This site on a bacterial nucleotidyltransferase domain-containing protein posed a problem of mixed chemistry. A helical surface crowded with arginines lay beside a strand bearing both hydrophobic and charged side chains, and any binder covering it had to make up for the water those charges would lose.

Target sequence: MTSEIKSIIEHICISEGMECSKVILFGSRARGDFDPLSDYDILIVVDGDITRHCKRTLSRKVREALAKKLIGADIIVKSTEEIKYYADKVGNVVRYALHEGIAI

Starting antibody Fv: VH: QVQLVQSGAEVKKPGSSVKVSCKASGGTFSEFDIHWVRQAPGQGLEWMGEILHIFGDIDYNQRFKGRVTITADESTSTAYMELSSLRSEDTAVYYCARENDDEPPGIFDIWGQGTLVTVSS VL: DIVMTQTPLSLSVTPGQPASISCRSSQSLSINNGENLLHWYLQKPGQSPQLLIYEGSKRFSGVPDRFSGSGSGTDFTLKISRVEAEDVGVYYCMQDLTNPITFGQGTKLEIK

Predicted starting complex, target first:
Amino acid sequence: MTSEIKSIIEHICISEGMECSKVILFGSRARGDFDPLSDYDILIVVDGDITRHCKRTLSRKVREALAKKLIGADIIVKSTEEIKYYADKVGNVVRYALHEGIAI
Amino acid sequence: QVQLVQSGAEVKKPGSSVKVSCKASGGTFSEFDIHWVRQAPGQGLEWMGEILHIFGDIDYNQRFKGRVTITADESTSTAYMELSSLRSEDTAVYYCARENDDEPPGIFDIWGQGTLVTVSS
Amino acid sequence: DIVMTQTPLSLSVTPGQPASISCRSSQSLSINNGENLLHWYLQKPGQSPQLLIYEGSKRFSGVPDRFSGSGSGTDFTLKISRVEAEDVGVYYCMQDLTNPITFGQGTKLEIK
Repeated sequence: MTSEIKSIIEHICISEGMECSKVILFGSRARGDFDPLSDYDILIVVDGDITRHCKRTLSRKVREALAKKLIGADIIVKSTEEIKYYADKVGNVVRYALHEGIAI
Repeated sequence: QVQLVQSGAEVKKPGSSVKVSCKASGGTFSEFDIHWVRQAPGQGLEWMGEILHIFGDIDYNQRFKGRVTITADESTSTAYMELSSLRSEDTAVYYCARENDDEPPGIFDIWGQGTLVTVSS
Repeated sequence: DIVMTQTPLSLSVTPGQPASISCRSSQSLSINNGENLLHWYLQKPGQSPQLLIYEGSKRFSGVPDRFSGSGSGTDFTLKISRVEAEDVGVYYCMQDLTNPITFGQGTKLEIK
């Protein structure tokens, strides 16, 4: 399942002209305490600067592609620079995702 | 009809902090994102940051990094903006605004009434 | 940051006459489907801003048809075909292509 998710994400990143450096699964699916119907919580890390519009486009396309496979997912997209900035911010989703997440 | 109702005006001293609230009535935060925009007296509009309903994901205007903290409480449909280390230049009206995640994205279709924050000695 | 430059900064118009406001961005606001991520707001005296035009040329619900937007790329125009007393206020262009979201400086419209 996670290898299929990663493959779909990497394909879409390439088609959008972005360099995906990491795909991090977090939340209940990463902890192993998930309900079988739980959504996948996914952080996509891209290299370089990414515009607000491109983040929203990537998130939407990935969510739609996974939905076609009957996979419910919530997607956030961050640049490598944003990861550096938010990694130590208590209460921020980036810190939370890096703490409990699993690179897939 | 969704409305955004903000907390009342505040007078603050330099070096202190202010926390402005923005409550959605007639709807919930589960369906839209909140932006914070300020306007100094006689000046234009300046975007401060956003909080998305997805995971409470946040982005800030780099000009305010380190001084702005945006949070939300889904149970009360209330967003908050806290500005620390206040200076006289922070005297402004502070607005919250809704970006609906439906079509069309990227627009602020509902604004709060504004909260005047005055920073003076 | 994308810089948004409005001209003029102030405009005094006789009622019933047209008005035109320009907004120029420091980089293109066009996206691959031909849409432009440029929006116009009006802030009437003592009020919060309200949306007028989105995506360069689309009127928001309830906005009178005397308001129109045009342009693409870096150059955009808001036109009011016949100015009315209720049109007084400050007009702002805004881009949401990239963070930080930025506004033009504003154009104050007055009736003379």

All structures and binding effects here were computed, and however plausible, none was measured. The prefixes H: and L: mark the binder's heavy and light chains, each numbered sequentially, and unprefixed residues belong to the target. Each round was built on the incumbent, the best design up to that point.

## Round 1: H:F55R/L:I101S

The pair H:F55R/L:I101S ranked worse than the starting design. In CDR-H2, H:Phe55 had rested against Phe26, Asp41, Asp74, Ile76 and Val93, whereas arginine only grazed Val93. In CDR-L3, serine replaced the packing of L:Ile101 against Arg52 with a hydrogen bond. Lost nonpolar contact was a plausible cost, but neither substitution could be blamed alone.

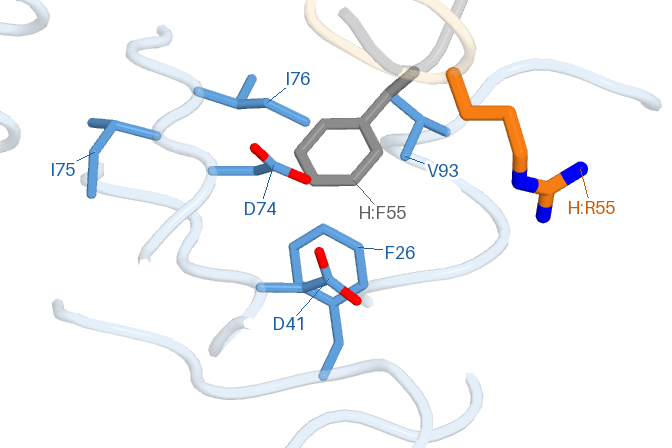
H:F55R, with the old side chain gray, the new one orange and target residues, including Phe26, Asp74, Ile76 and Val93, blue. Throughout, dashed lines are the polar contacts of just the one model drawn; the text counts only contacts that most of the models share.

## Round 2: L:I31S

L:I31S in CDR-L1 was predicted to be neutral and was not kept. Serine gave up most of the isoleucine's contact with His53. New interactions may have compensated, as L:Glu35 hydrogen-bonded to His53 and H:Asp101 reached Arg63.

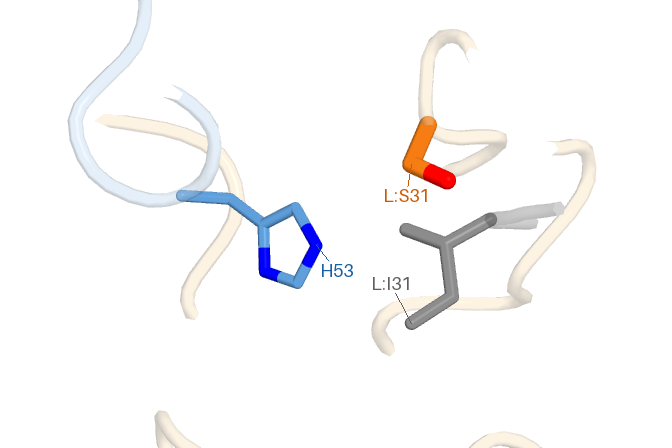
L:I31S beside His53.

## Round 3: L:I101Q

L:I101Q underperformed the incumbent in silico. Glutamine scarcely reached Arg52, against which isoleucine had packed, and the backbone hydrogen bonds from L:Leu97 to Arg52 and His53 disappeared. A flexible polar side chain seemed a poor replacement for a compact hydrophobic one.

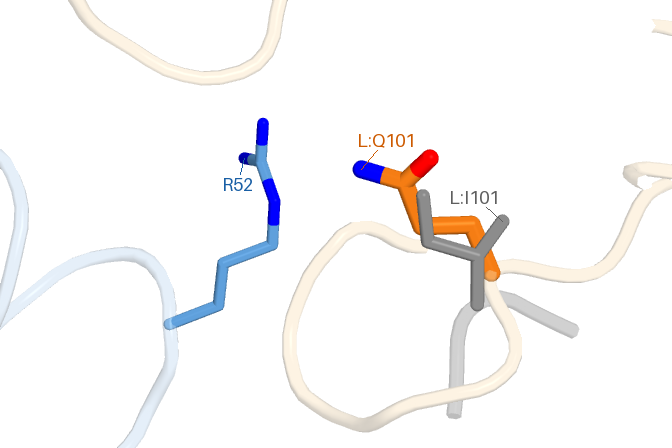
L:I101Q beside Arg52.

## Round 4: L:L97Q/L:I101W

Together, L:L97Q/L:I101W were predicted to be deleterious. Tryptophan still lay against Arg52, but L:Gln97 lacked leucine's backbone bonds to Arg52 and His53, and L:Asp96 lost its salt bridge to Arg52. Glutamine has the same backbone groups as leucine, so one or both substitutions had probably shifted the loop.

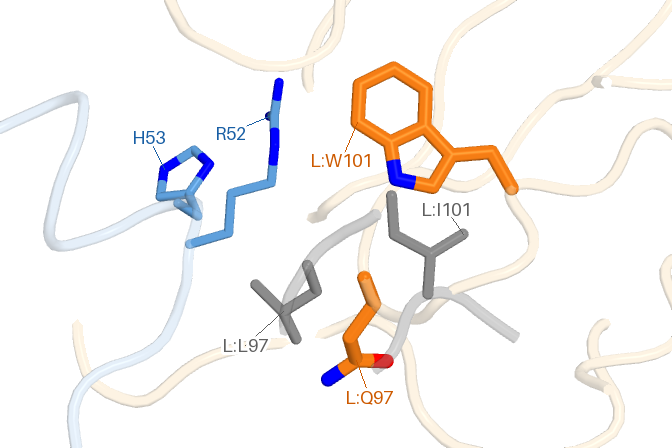
L:L97Q/L:I101W with Arg52 and His53.

## Round 5: H:D57L/H:D101E

The design carrying H:D57L/H:D101E ranked worse. Leucine preserved the contact of H:Asp57 with Ile76 and Val93 but could not form its salt bridge to Lys78. In CDR-H3, the longer H:Glu101 paired with Arg63 instead of Arg56. Either change in charge pairing could have mattered, as could the loss of the backbone bond between L:Leu97 and His53.

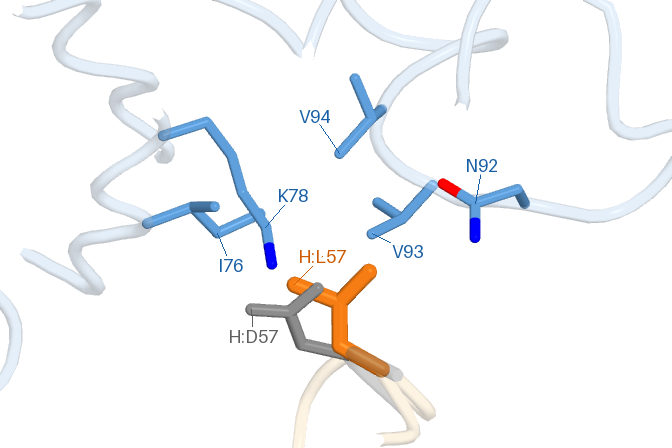
H:D57L among Ile76, Lys78 and Val93.

## Round 6: H:D101Q

H:D101Q ranked level with the incumbent, which stayed in place. The salt bridge to Arg56 gave way to hydrogen bonds with Arg63, which also paired with H:Asp102. The L:Leu97 backbone bonds were lost too, suggesting that gains elsewhere could offset their absence.

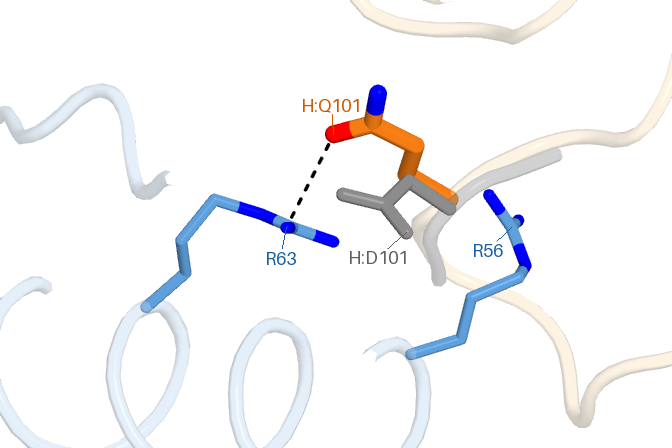
H:D101Q with Arg56 and Arg63, the old binder superimposed on the new pose.

## Round 7: L:I101D

L:I101D was predicted to be deleterious. Aspartate formed a salt bridge with Arg52, yet the L:Leu97 backbone bonds and the bridge from H:Asp101 to Arg56 were lost. Arg52 already had acidic partners in H:Glu50, H:Glu99 and L:Asp96, so another may have been worth less than isoleucine's nonpolar surface.

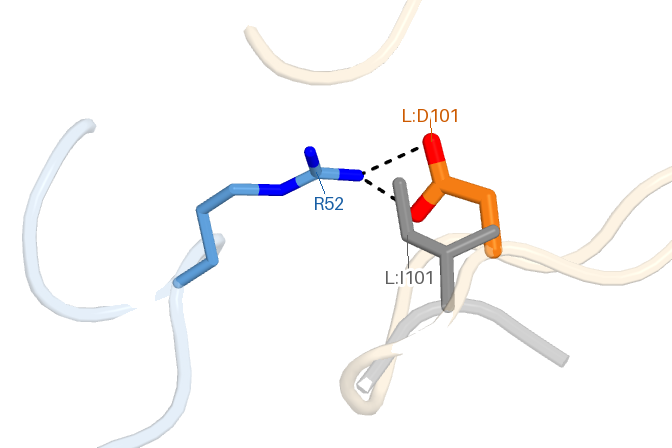
L:I101D beside Arg52.

## Round 8: H:L52R

H:L52R in CDR-H2 outperformed the starting design in silico and became the incumbent. Leucine had made no lasting target contact, and the arginine sat near Arg56, a like-charge approach that did not explain the gain. The benefit may have come from a resettled loop: H:Gly56 gained a backbone hydrogen bond with Val93 and H:Asp59 bridged to Lys55 and Lys78, while H:Phe55 left Phe26, Asp41 and Asp74.

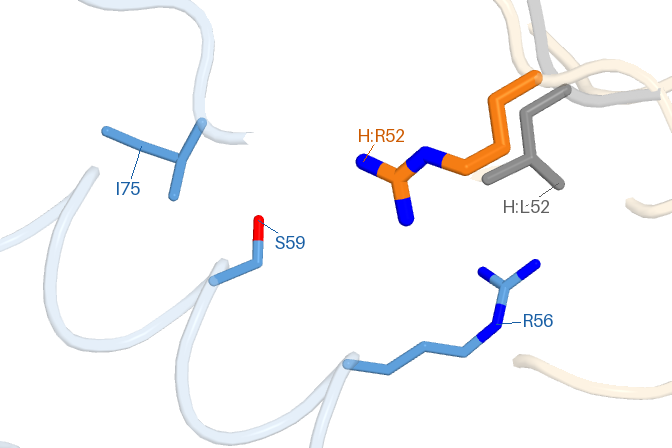
H:L52R near Arg56, Ser59 and Ile75.

## Round 9: H:G106Q/L:L37I

H:G106Q/L:L37I ranked better, and both substitutions were carried forward. H:Gly106 had only brushed Arg52 and glutamine found no stable partner, while L:Ile37 met His53 as leucine had. Elsewhere in CDR-H3, H:Glu99 packed against Arg56, H:Asp101 bridged to Arg63 and H:Glu103 to Arg60, although H:Asp59 lost its lysine partners. Fuller engagement of the arginines was a likely explanation, with the share of each substitution unknown.

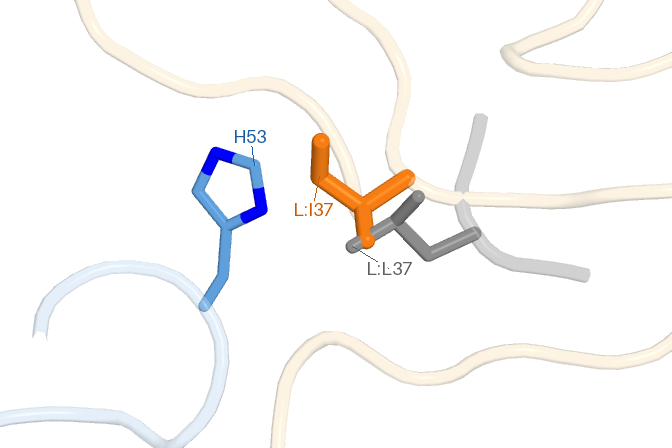
L:L37I beside His53.

## Round 10: L:I101Q

On the new incumbent, L:I101Q again ranked worse. This time glutamine stayed against Arg52 and no L:Leu97 backbone bond was lost. The losses fell in CDR-H3, between H:Glu99 and Arg56, H:Asp101 and Arg63, and H:Pro105 and Arg60. Isoleucine may therefore have helped seat the Fv as a whole on the helix.

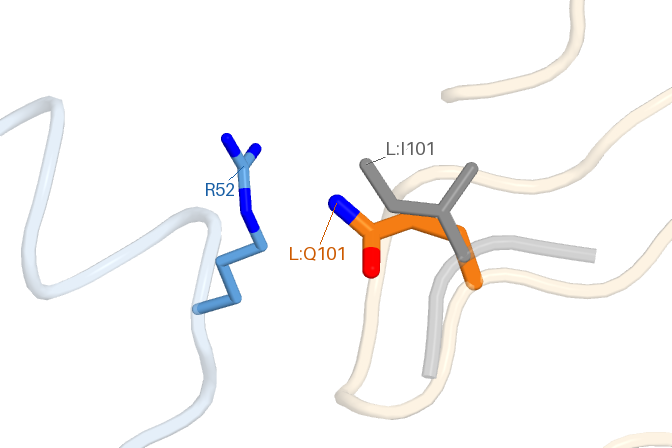
L:I101Q next to Arg52.

## Round 11: L:N99D

The substitution L:N99D was predicted to be neutral and was set aside. Aspartate retained asparagine's packing against Arg52 and added a salt bridge, perhaps of little value to an arginine so well supplied with acids. Meanwhile H:Phe55 regained Phe26, Asp41 and Asp74, and H:Gly56 lost its bond to Val93.

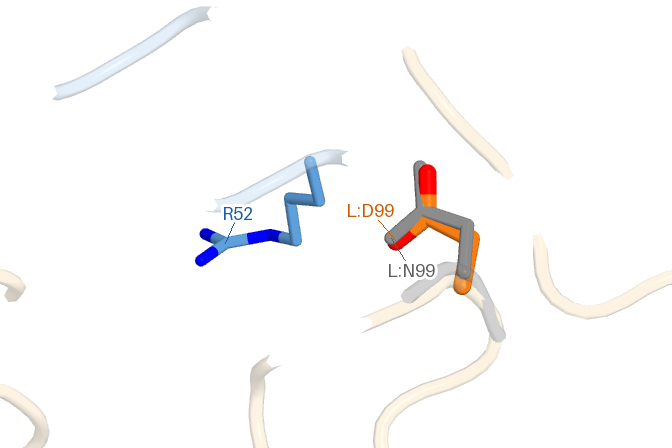
L:N99D beside Arg52.

## Round 12: H:E103G

H:E103G left the ranking about where it was, so glutamate remained. H:Glu103 had formed a salt bridge with Arg60 while lying close to the like charge of Glu64. Glycine removed attraction and repulsion together, and the effects may have cancelled.

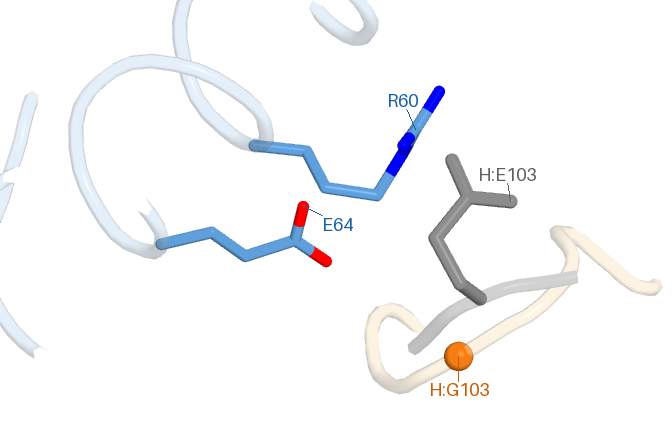
H:E103G with Arg60 and Glu64.

## Round 13: H:E31R

H:E31R in CDR-H1 was predicted to be beneficial and joined the incumbent. Glutamate had had no consistent partner, whereas arginine lay against Arg63, and H:Asp101 gained packing against Arg56. Arginines can stack despite their like charges, especially with carboxylates nearby, so the added contact may have outweighed the repulsion.

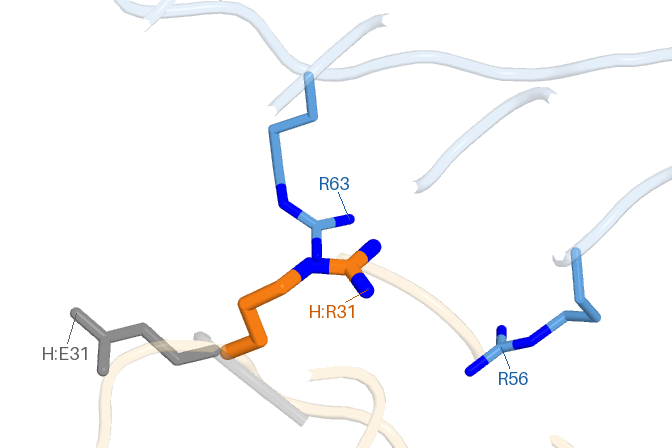
H:E31R near Arg56 and Arg63.

## Round 14: L:T98Q

L:T98Q made no appreciable difference in silico and was dropped. Threonine had rested on Thr51, while glutamine only skimmed Thr51 and Arg52. No other contacts changed, suggesting that this packing contributed little.

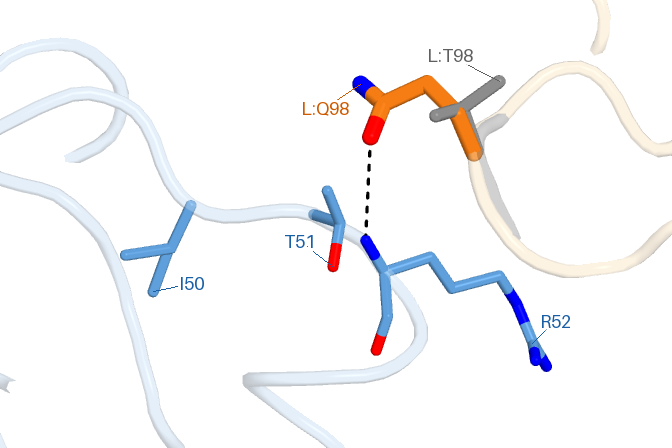
L:T98Q with Ile50, Thr51 and Arg52.

## Round 15: L:D96S

With L:D96S, the design underperformed in silico. Serine lost the salt bridge to Arg52, and H:Asp101 parted from Arg56. New polar contacts, including a hydrogen bond from H:His35 to Arg52, apparently could not replace a well-placed carboxylate.

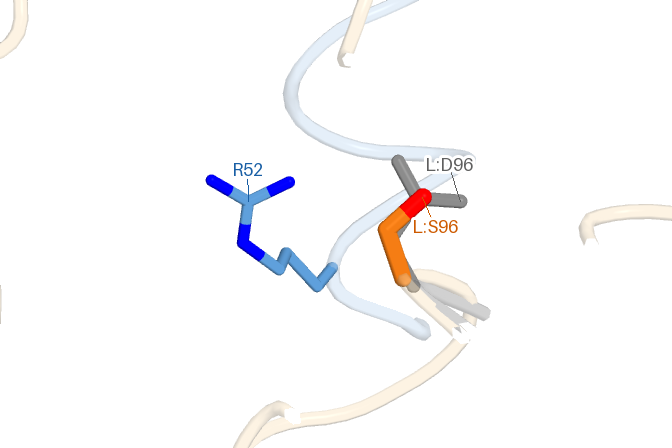
L:D96S beside Arg52.

## Round 16: H:I107V

H:I107V in CDR-H3 ranked worse than the incumbent. Isoleucine had made only glancing contact with Arg52 and valine made none that persisted, which hardly explained the result. The missing methyl group may have supported the loop, since packing was also lost between H:Asp101 and Arg56 and, farther away, between H:Asp57 and Ile76.

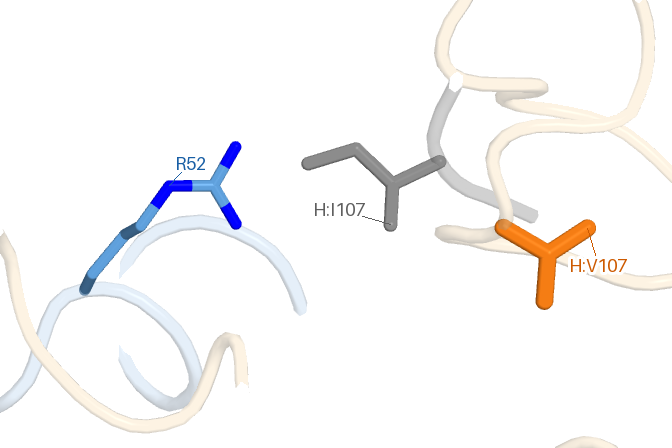
H:I107V near Arg52.

## Round 17: L:I31S

L:I31S, repeated on the current incumbent, was again predicted to be neutral and was not adopted. As before, direct contact with His53 faded while L:Glu35 gained a hydrogen bond to it, apparently an even trade. H:Asp57 also slipped off Ile76.

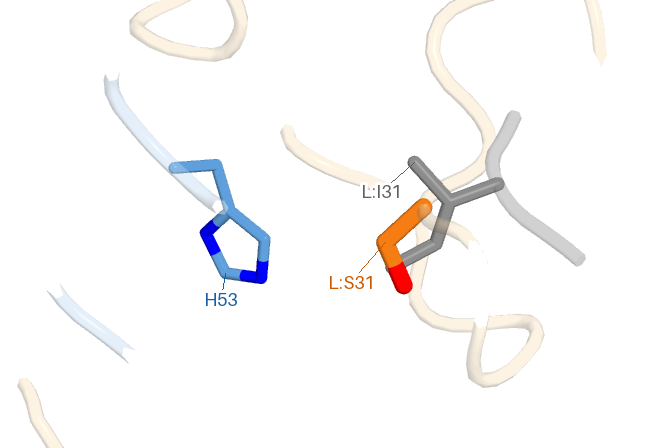
L:I31S next to His53.

## Round 18: H:H53V

H:H53V in CDR-H2 ranked about the same, leaving the incumbent unchanged. Histidine had lightly contacted Asp74, Ile75 and Ile76, so there was probably little to lose when valine disengaged. H:Arg31 gained a salt bridge to Asp74 and H:Phe55 returned to Phe26 and Asp41, while H:Asp57 left Ile76.

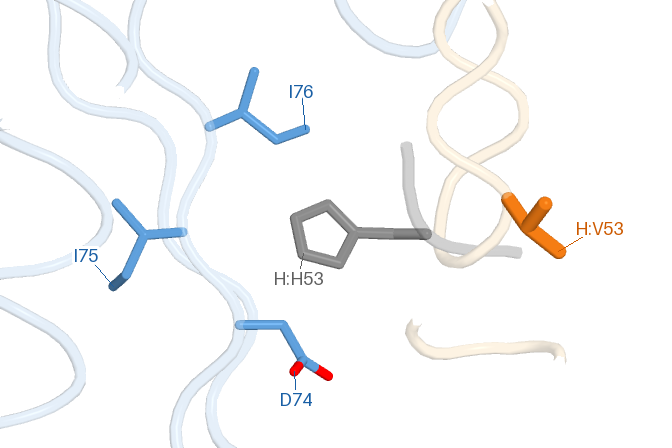
H:H53V with Asp74, Ile75 and Ile76.

## What the predictions favored

The best design was the incumbent from round 13, carrying H:E31R/H:L52R/H:G106Q/L:L37I. It ranked far better than the start, and its interface was predicted with confidence.

Final sequence: VH: QVQLVQSGAEVKKPGSSVKVSCKASGGTFSRFDIHWVRQAPGQGLEWMGEIRHIFGDIDYNQRFKGRVTITADESTSTAYMELSSLRSEDTAVYYCARENDDEPPQIFDIWGQGTLVTVSS VL: DIVMTQTPLSLSVTPGQPASISCRSSQSLSINNGENILHWYLQKPGQSPQLLIYEGSKRFSGVPDRFSGSGSGTDFTLKISRVEAEDVGVYYCMQDLTNPITFGQGTKLEIK

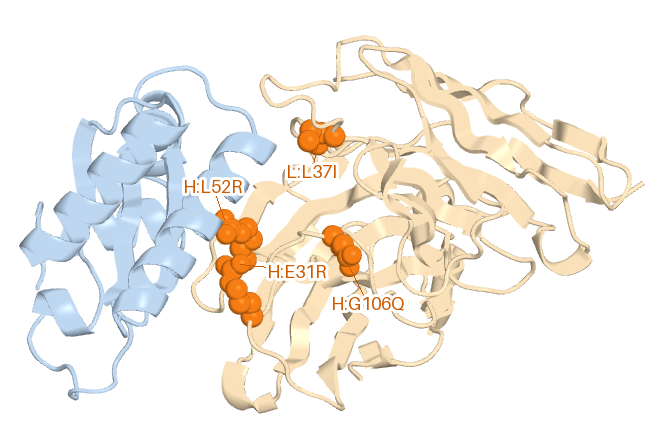
The final complex, with the target pale blue, the binder pale orange and side chains that differ from the start as orange spheres.

The predictions favored well-placed carboxylates along the target's arginines. H:Glu50, H:Glu99 and L:Asp96 held Arg52, while H:Asp33, H:Glu99 and H:Asp101 held Arg56, with H:Asp101 also reaching Arg60 and Arg63. The evidence for needing an acid was clearest at L:Asp96, whereas H:D101Q and H:E103G were tolerated where tested. On the strand side, H:Asp57 combined a salt bridge to Lys78 with packing against Ile76 and Val93.

Around these charges, the models preferred branched hydrophobic side chains: L:Ile101 against Arg52, H:Ile107 nearby, and L:Leu97 with its backbone bonded to Arg52 and His53. Arginine was favored at the previously unengaged positions H:31 and H:52, despite the target's positive charge, while H:Gln106 and L:Ile37 were supported only as a pair. L:Ile31, L:Thr98, L:Asn99 and H:His53 each accepted the alternative tried.

The predictions argued against removing the acid at L:96, shortening H:Ile107 or making L:Ile101 polar, even to gain a salt bridge. Substitutions at H:Phe55, H:Asp57 and L:Leu97 also warranted caution, though each had ranked worse only alongside another change.